The target is a bacterial HTH arsR-type domain-containing protein.

Target sequence: MDGDLFKAIGDATRRTILDELTEKDGQTLFEICGRLTMKHGSTSSRQAISQHLAMLEQAGLVRTRRQGRYKFHHIDTSPLRSIVERWPIDREEPNP

Starting minibinder sequence: SKKKIKRMIDFLERWQAEGAEDGDDEDEAAIMRELAEFVEEIVGVPVSTIKEKFIENFDPPSAFKLILKLLKRALKKQQ

Here is the predicted structure of the unmutated complex.
Amino acid sequence: MDGDLFKAIGDATRRTILDELTEKDGQTLFEICGRLTMKHGSTSSRQAISQHLAMLEQAGLVRTRRQGRYKFHHIDTSPLRSIVERWPIDREEPNP
Amino acid sequence: SKKKIKRMIDFLERWQAEGAEDGDDEDEAAIMRELAEFVEEIVGVPVSTIKEKFIENFDPPSAFKLILKLLKRALKKQQ
């Protein structure tokens, strides 16, 4: 469980995918690949991106929903809560 | 811009050359509907006039070739 999460976020391309889904949630494989190429200069193949998405889904960071002919990928950051619960952030936060 | 058009051409050529693998869930017809809207959104080349014809008149490989042709024309005509 925790090993899958750390493995999932340990790759730069997978972190960039999460950044894109944070900006625009609910993307198809085509959209993700296109935005990674056009905005981030990615040279990863569509097969490699599909495999990254599967790893993110296995870690609970991505959920897929089929709607008609489309398969949409949605970000779910709730698993990341375990990281800050395991290693709490220091009390150096700025005062509100 | 010419840089965005060229990068989009490169992306689409890679996407087509890599092709769908066995077990790929993405519906090719759905990609074609996305394609024109995605291209116009990202690079600003007006391809919207062919969207209805994409859905009804072109198979996916022909739609890719048409979009690439339009982008290459737009690249050459930019000053």
């Amino acid at each position: 469980m925790d090993g899958d999460l750390f493995k999932a976020i340990g790759d730069a391309t997978r972190r960039t995918i999460l950044d894109e889904l944070t900006e625009k949630d609910g993307q198809t494989l085509f959209e993700i690949c296109g935005r990674l190429t056009m905005k981030h200069g990615s040279t990863s193949s569509r097969q490699a991106i599909s495999q990254h998405l599967a790893m993110l889904e296995q870690a609970g960071l991505v959920r897929t929903r089929r709607q008609g002919r489309y398969k949409f990928h949605h970000i779910d950051t709730s698993p990341l809560r375990s990281i800050v619960e395991r290693w709490p952030i220091d009390r150096e936060e700025p005062n509100p | 811009s010419k840089k965005k058009i060229k990068r989009m051409i490169d992306f689409l050529e890679r996407w087509q050359a890599e092709g769908a693998e066995d077990g790929d869930d993405e519906d090719e017809a759905a990609i074609m509907r996305e394609l024109a809207e995605f291209v116009e959104e990202i690079v600003g080349v007006p391809v919207s006039t062919i969207k209805e014809k994409f859905i009804e008149n072109f198979d996916p490989p022909s739609a890719f070739k048409l979009i690439l042709k339009l982008l290459k024309r737009a690249l050459k005509k930019q000053q």

Nothing here has been measured: all structures and all effects on binding are computed predictions.

The first variant applies W15E, D24V and E34S to the starting design, which serves as the current lead. Binder W15, in helix 1, lies against target L29, F30, C33 and R46; loop residue D24 has no steady contact; and E34, in helix 2, rests on target Y70. The variant's predicted bond with the target is much weaker than the lead's. E15 forms a salt bridge with target R46 but gives up L29 and C33. Charge probably cannot replace a large ring on this mostly nonpolar patch, although the other swaps may contribute.

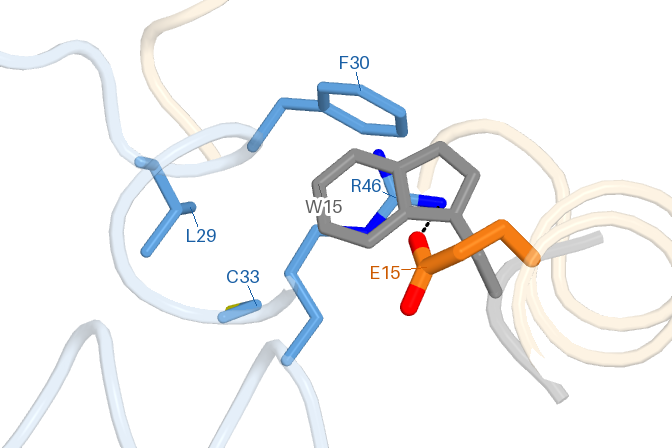
W15E beside target L29, F30, C33 and R46, with the old side chain gray, the new one orange and target residues blue. Here and below, any dashes link polar atoms that lie close in one sampled model; some don't hold up in repeat predictions, and the text doesn't count them.

K4E, M8A and A20S all fall in helix 1, where M8 packs against target M38, K4 grazes it and A20 makes no lasting contact. With these swaps, binding is predicted to drop sharply. A8 still reaches target M38, while binder I31 loses target F30. Alanine may fill the space less well than methionine, but the contacts do not clearly explain so large a loss.

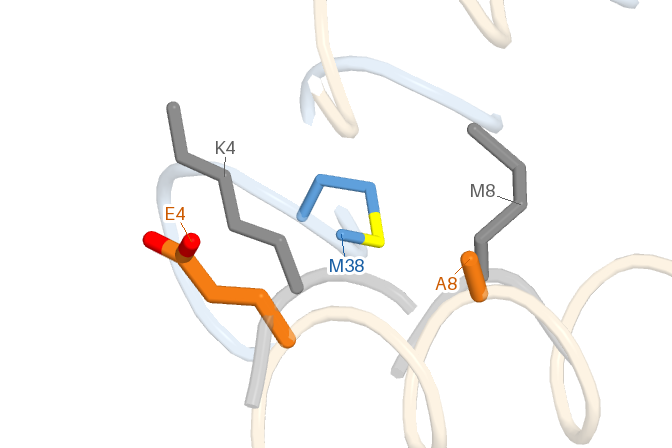
M8A and K4E near target M38.

W15Y, D24G and E34S change the tryptophan on the target's L29–F30–C33 patch, the free loop aspartate and the glutamate on target Y70. Relative to the current lead, they make a poorer predicted binder. Y15 keeps target F30 and hydrogen-bonds to R46, but misses L29 and C33. Binder E41 also loses its salt bridge with target R35, so the cost may be spread over both helices.

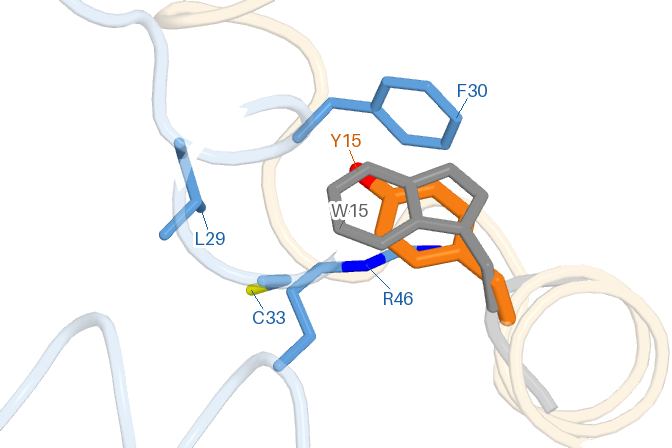
W15Y with target L29, F30, C33 and R46.

F11M, R14Y and E21Q lie along helix 1. F11 covers target F30, C33, G34 and T37, R14 touches target T43 and hydrogen-bonds to the S44 backbone, and E21 brushes target Q47. The swaps are expected to weaken the complex greatly. No reliable placement of the binder emerges. Losing the flat ring of F11 is a plausible cause, but it cannot be separated from the other changes.

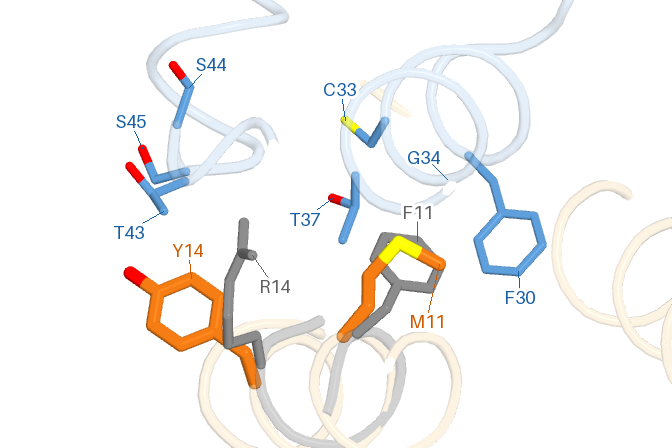
F11M and R14Y, laid onto the earlier design's pose, with target F30, C33, G34, T37 and T43–S45.

W15Y is next paired with G23A, replacing the tryptophan beside target L29 and F30 and a loop glycine with no steady contact. The modelled bond is weaker than in the current lead. Y15 holds target F30, C33 and R46 but not L29, and binder A30 and E34 lose target R69 and Y70, respectively. These small losses may add up.

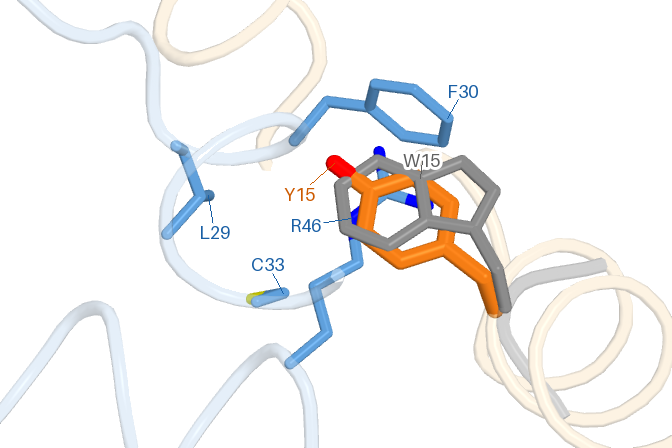
W15Y against target L29, F30, C33 and R46.

M8V, A20E and D24Y alter the methionine on target M38 and two residues without regular target contacts. If they are applied, predicted binding falls steeply. The binder's position becomes uncertain, leaving no contacts to interpret. Valine is shorter than methionine and less suited to a helix, which may be part of the cause.

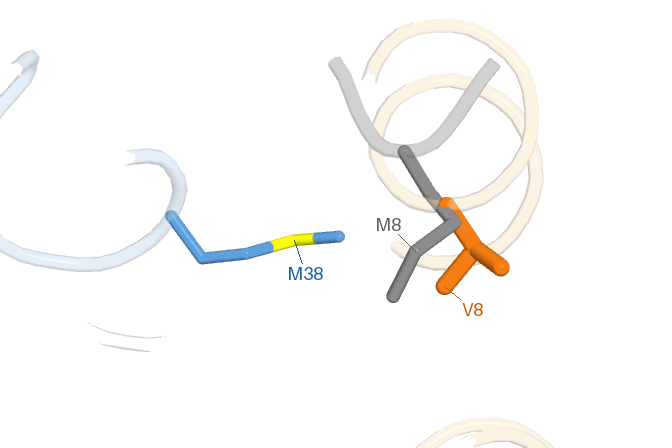
M8V beside target M38.

W15Y and A29S change the tryptophan on the nonpolar patch and a helix 2 alanine that only skims target R69. The result is predicted to bind about as well as the current lead, which is retained. Y15 keeps target F30, C33 and R46, while S29 has no steady contact. A smaller aromatic ring can apparently suffice in this setting, even without target L29.

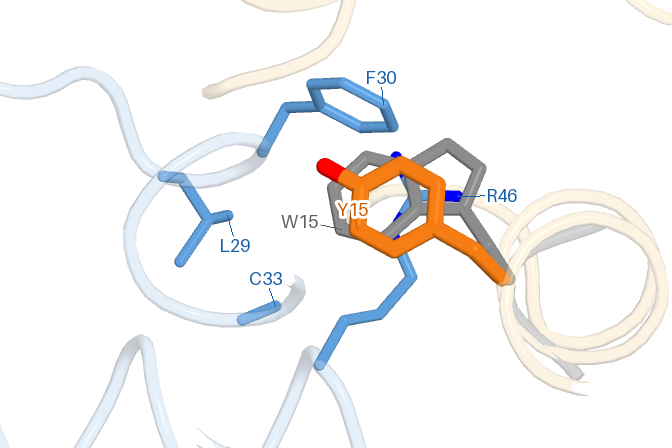
W15Y alongside target L29, F30, C33 and R46.

E18K, E34M and F38I span both helices. Binder E18 meets target S45 and R46, E34 rests on target Y70, and F38 covers target F30, E31 and G34. The combination is expected to weaken the complex severely. It yields no dependable pose. Lysine would bring a positive charge near target R46, and isoleucine lacks the broad face that phenylalanine lays over target G34; either could be responsible.

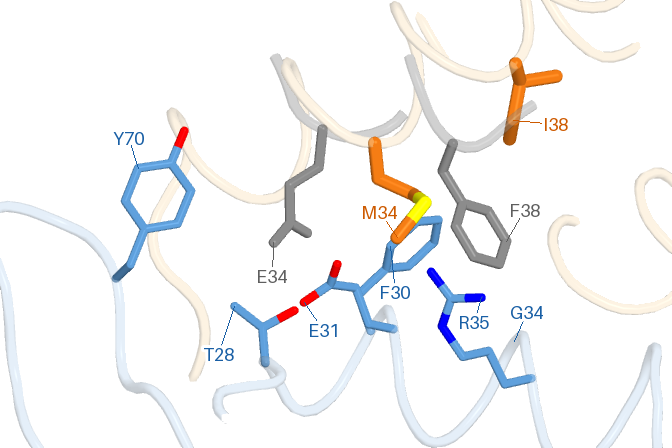
E34M and F38I, laid onto the earlier design's pose, with target T28, F30, E31, G34, R35 and Y70.

E26L, E34L and I42L place leucines where the binder touches target L29, Y70 and M38, respectively. The computed bond is about as strong as in the current lead, which stays in place. The binder shifts: L26 and L34 settle on target F30 and binder E18 gains a salt bridge with target R46, but contacts with target S45 and R69 disappear. Gains and losses seem to cancel.

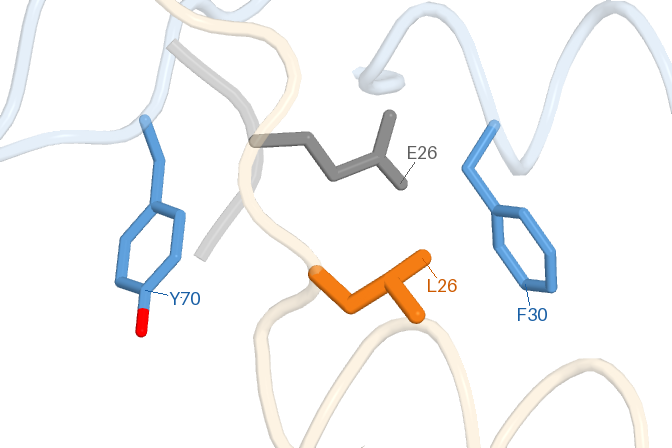
E26L with target F30 and Y70, the old binder laid onto the new pose.

G23A, E34T and I42F replace the free loop glycine, the glutamate on target Y70 and the isoleucine on target M38. With them, binding is predicted to go up, and all three are carried forward in the new lead. T34 packs against target F30 and E31, F42 reaches target K39 as well as M38, and A23 has no steady contact. Threonine removes a negative charge near target E31, and the larger ring can cover more of the methionine and lysine side chains. Both could help, though neither is tested alone.

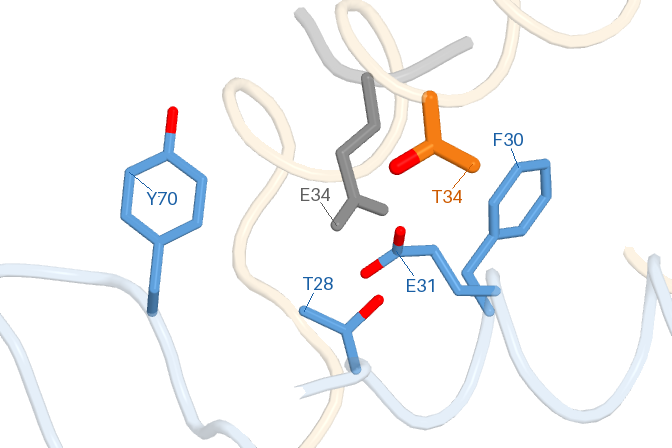
E34T with target T28, F30, E31 and Y70.

R14K and R33E exchange two arginines. In the current lead, R14 hydrogen-bonds to target T37 and the S44 backbone, while R33, in helix 2, leans on target Y70. The pair makes a better predicted binder, and both swaps join the lead. K14 gives up target T37 and bonds to the backbone of both T43 and S44, whereas E33 hardly reaches target Y70. Lysine's compact amino group may suit the carbonyls of this target loop, but R33E could also contribute.

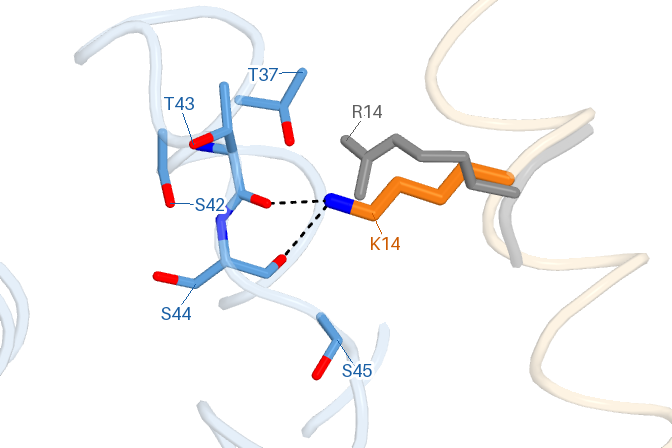
R14K near target T37 and S42–S45.

W15Y, D27S and A29S change the tryptophan on the nonpolar patch and two residues that now both rest on target R69. They are expected to weaken the complex. S27 keeps its contact and S29 hydrogen-bonds to target R69, but Y15 misses target L29 and C33, and binder L12 loses target F30. The added hydrogen bond seemingly does not repay the thinner packing.

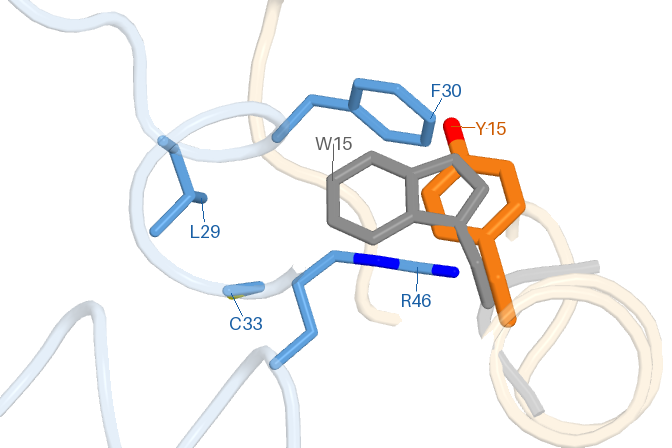
W15Y with target L29, F30, C33 and R46.

R7A, M8V and L12I affect helix 1, where R7 and M8 contact target M38, R7 also bonding to its backbone, and L12 touches target F30. The variant's predicted bond is weaker than the current lead's. A7 and V8 still meet target M38, but the hydrogen bond is gone and I12 leaves target F30. The shorter or β-branched side chains probably fit this face less snugly.

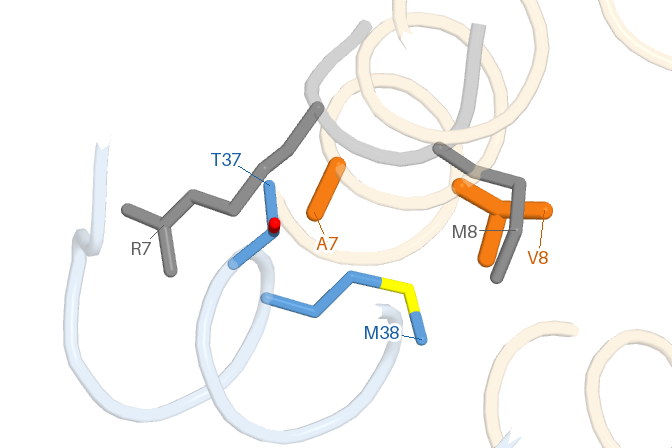
R7A and M8V near target T37 and M38.

W15Y, A29S and E41Q alter the tryptophan beside target L29, the alanine on target R69 and the helix 2 glutamate paired with target R35. If they are applied, modelled binding goes down. Y15 lacks target L29, while S29 and Q41 only graze their former partners. Neutral glutamine cannot form the salt bridge, which likely adds to the loss.

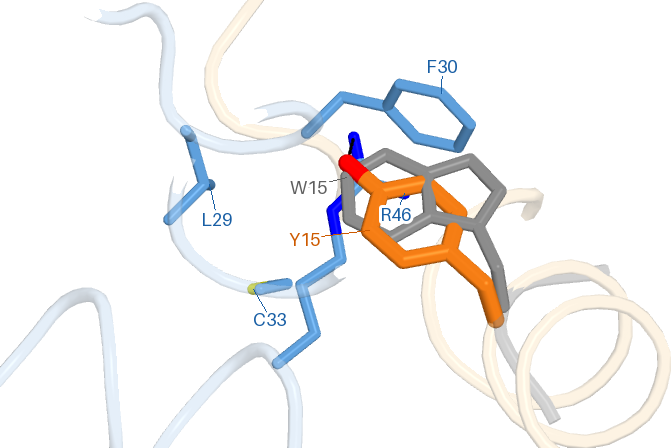
W15Y beside target L29, F30, C33 and R46.

W15Y and E41Q are then applied without A29S, again changing the residues at the nonpolar patch and target R35. This also gives a poorer predicted binder than the current lead. Y15 hydrogen-bonds to target R46, but its contact with L29 and the R35 salt bridge are again missing. A29S is therefore not needed for the decline, though the remaining swaps cannot be told apart.

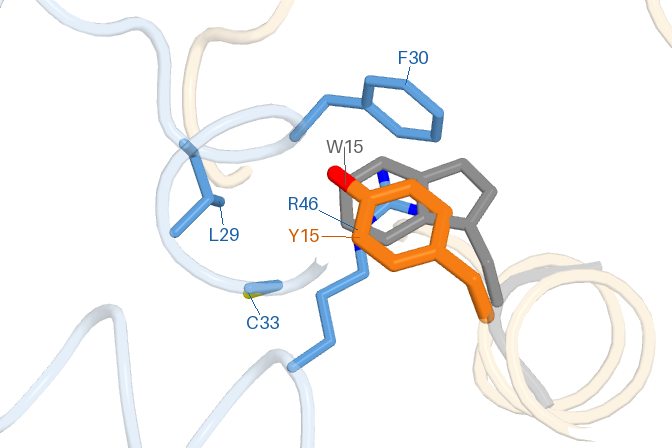
W15Y against target L29, F30, C33 and R46.

R7W and E41D replace the arginine bonded to the target M38 backbone and the glutamate paired with target R35. They are expected to loosen the complex. W7 lies on target M38 without the hydrogen bond, and D41 makes no steady contact. Aspartate keeps the charge but appears too short to deliver it to target R35.

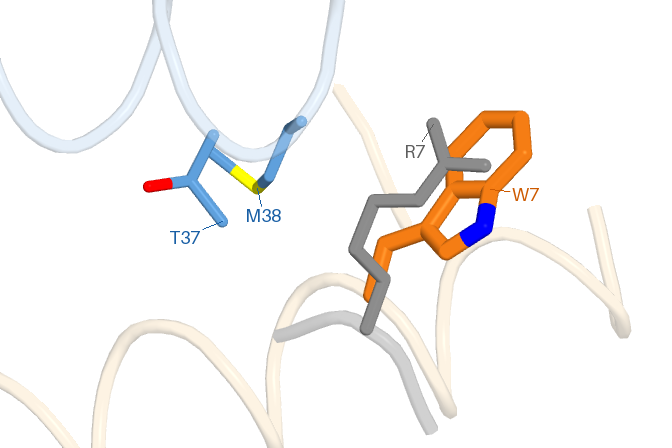
R7W near target T37 and M38.

W15Q, E18N and A29D change the tryptophan on the nonpolar patch, the glutamate against target S45 and R46, and the alanine on target R69. The predicted bond is far weaker than in the current lead. Q15 retains only target F30 and N18 scarcely meets target R46. Binder D29 and E26 gain salt bridges with target R69 and R46, respectively, yet these apparently cannot make up for the lost packing.

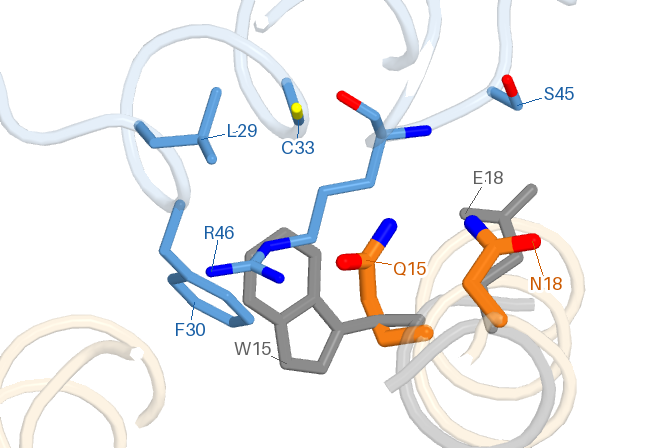
W15Q and N18's swap, E18N, with target L29, F30, C33, S45 and R46.

K14H, L35W and E41Y put rings in place of the lysine bonded to target T43 and S44, the helix 2 leucine on target F30 and the glutamate paired with target R35. Binding is predicted to fall markedly. H14 and Y41 have no lasting contacts, and although W35 stays on target F30, binder E26 loses its hold on target L29 and F30. The lost polar anchors and crowding by tryptophan may both matter.

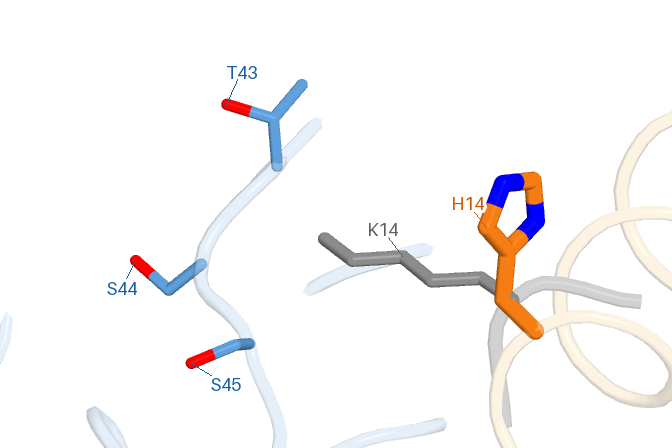
K14H near target T43, S44 and S45.

D22W, A23S and L35F change a loop aspartate whose backbone bonds to target R46, an alanine that skims the same arginine, and the leucine on target F30. Relative to the current lead, they make a much poorer predicted binder. W22 and S23 have no steady contact, while F35 remains on target F30. The loop may have lost the shape that holds R46, or the ring at 35 may be too bulky.

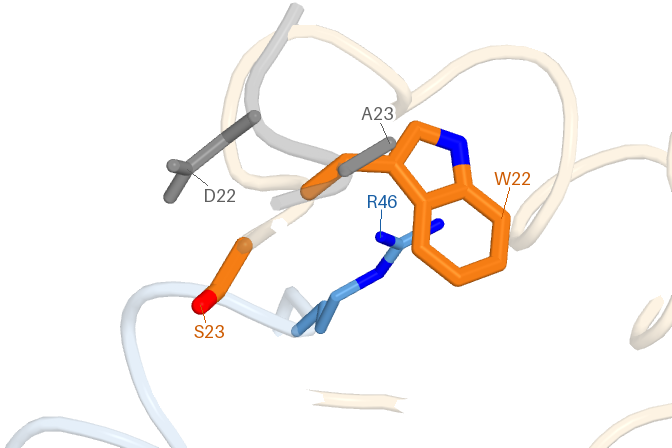
D22W and A23S near target R46.

The best design overall carries R14K, G23A, R33E, E34T and I42F. It is predicted to bind far better than the starting design, with a confidently modelled interface.

Final sequence: SKKKIKRMIDFLEKWQAEGAEDADDEDEAAIMETLAEFVEEFVGVPVSTIKEKFIENFDPPSAFKLILKLLKRALKKQQ

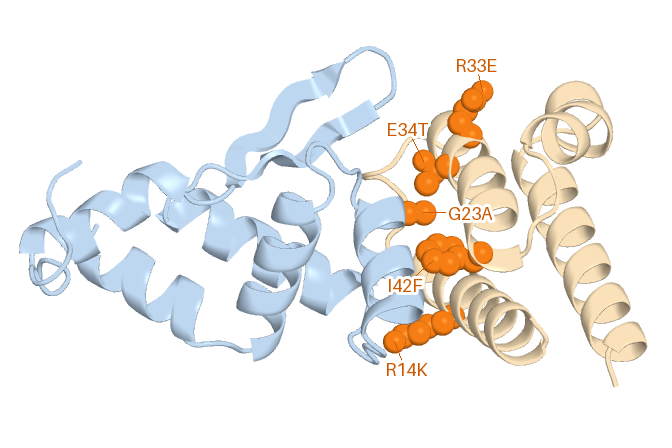
The whole final complex, with the target pale blue, the binder pale orange and side chains that differ from the start as orange spheres.

The predictions favor a binder that encloses target F30 and its helix in nonpolar side chains. Binder F11, W15 and F38 supply broad aromatic faces, supported by L12, I31, T34 and L35, while M8 and F42 cover target M38. Tryptophan is the safest choice at binder position 15: variants with tyrosine at best match the lead, and those with glutamate or glutamine fare far worse.

Around this core, the predictions favor polar groups with the right reach: binder R7 for the target M38 backbone, K14 for the target T43–S44 backbone, E18 and the D22 backbone for target R46, and a full-length glutamate at 41 for target R35. They argue against shortening binder M8, placing rings at binder positions 14 and 35, and trading aromatic packing for salt bridges. Because every variant combines swaps, these preferences for single positions remain inferences.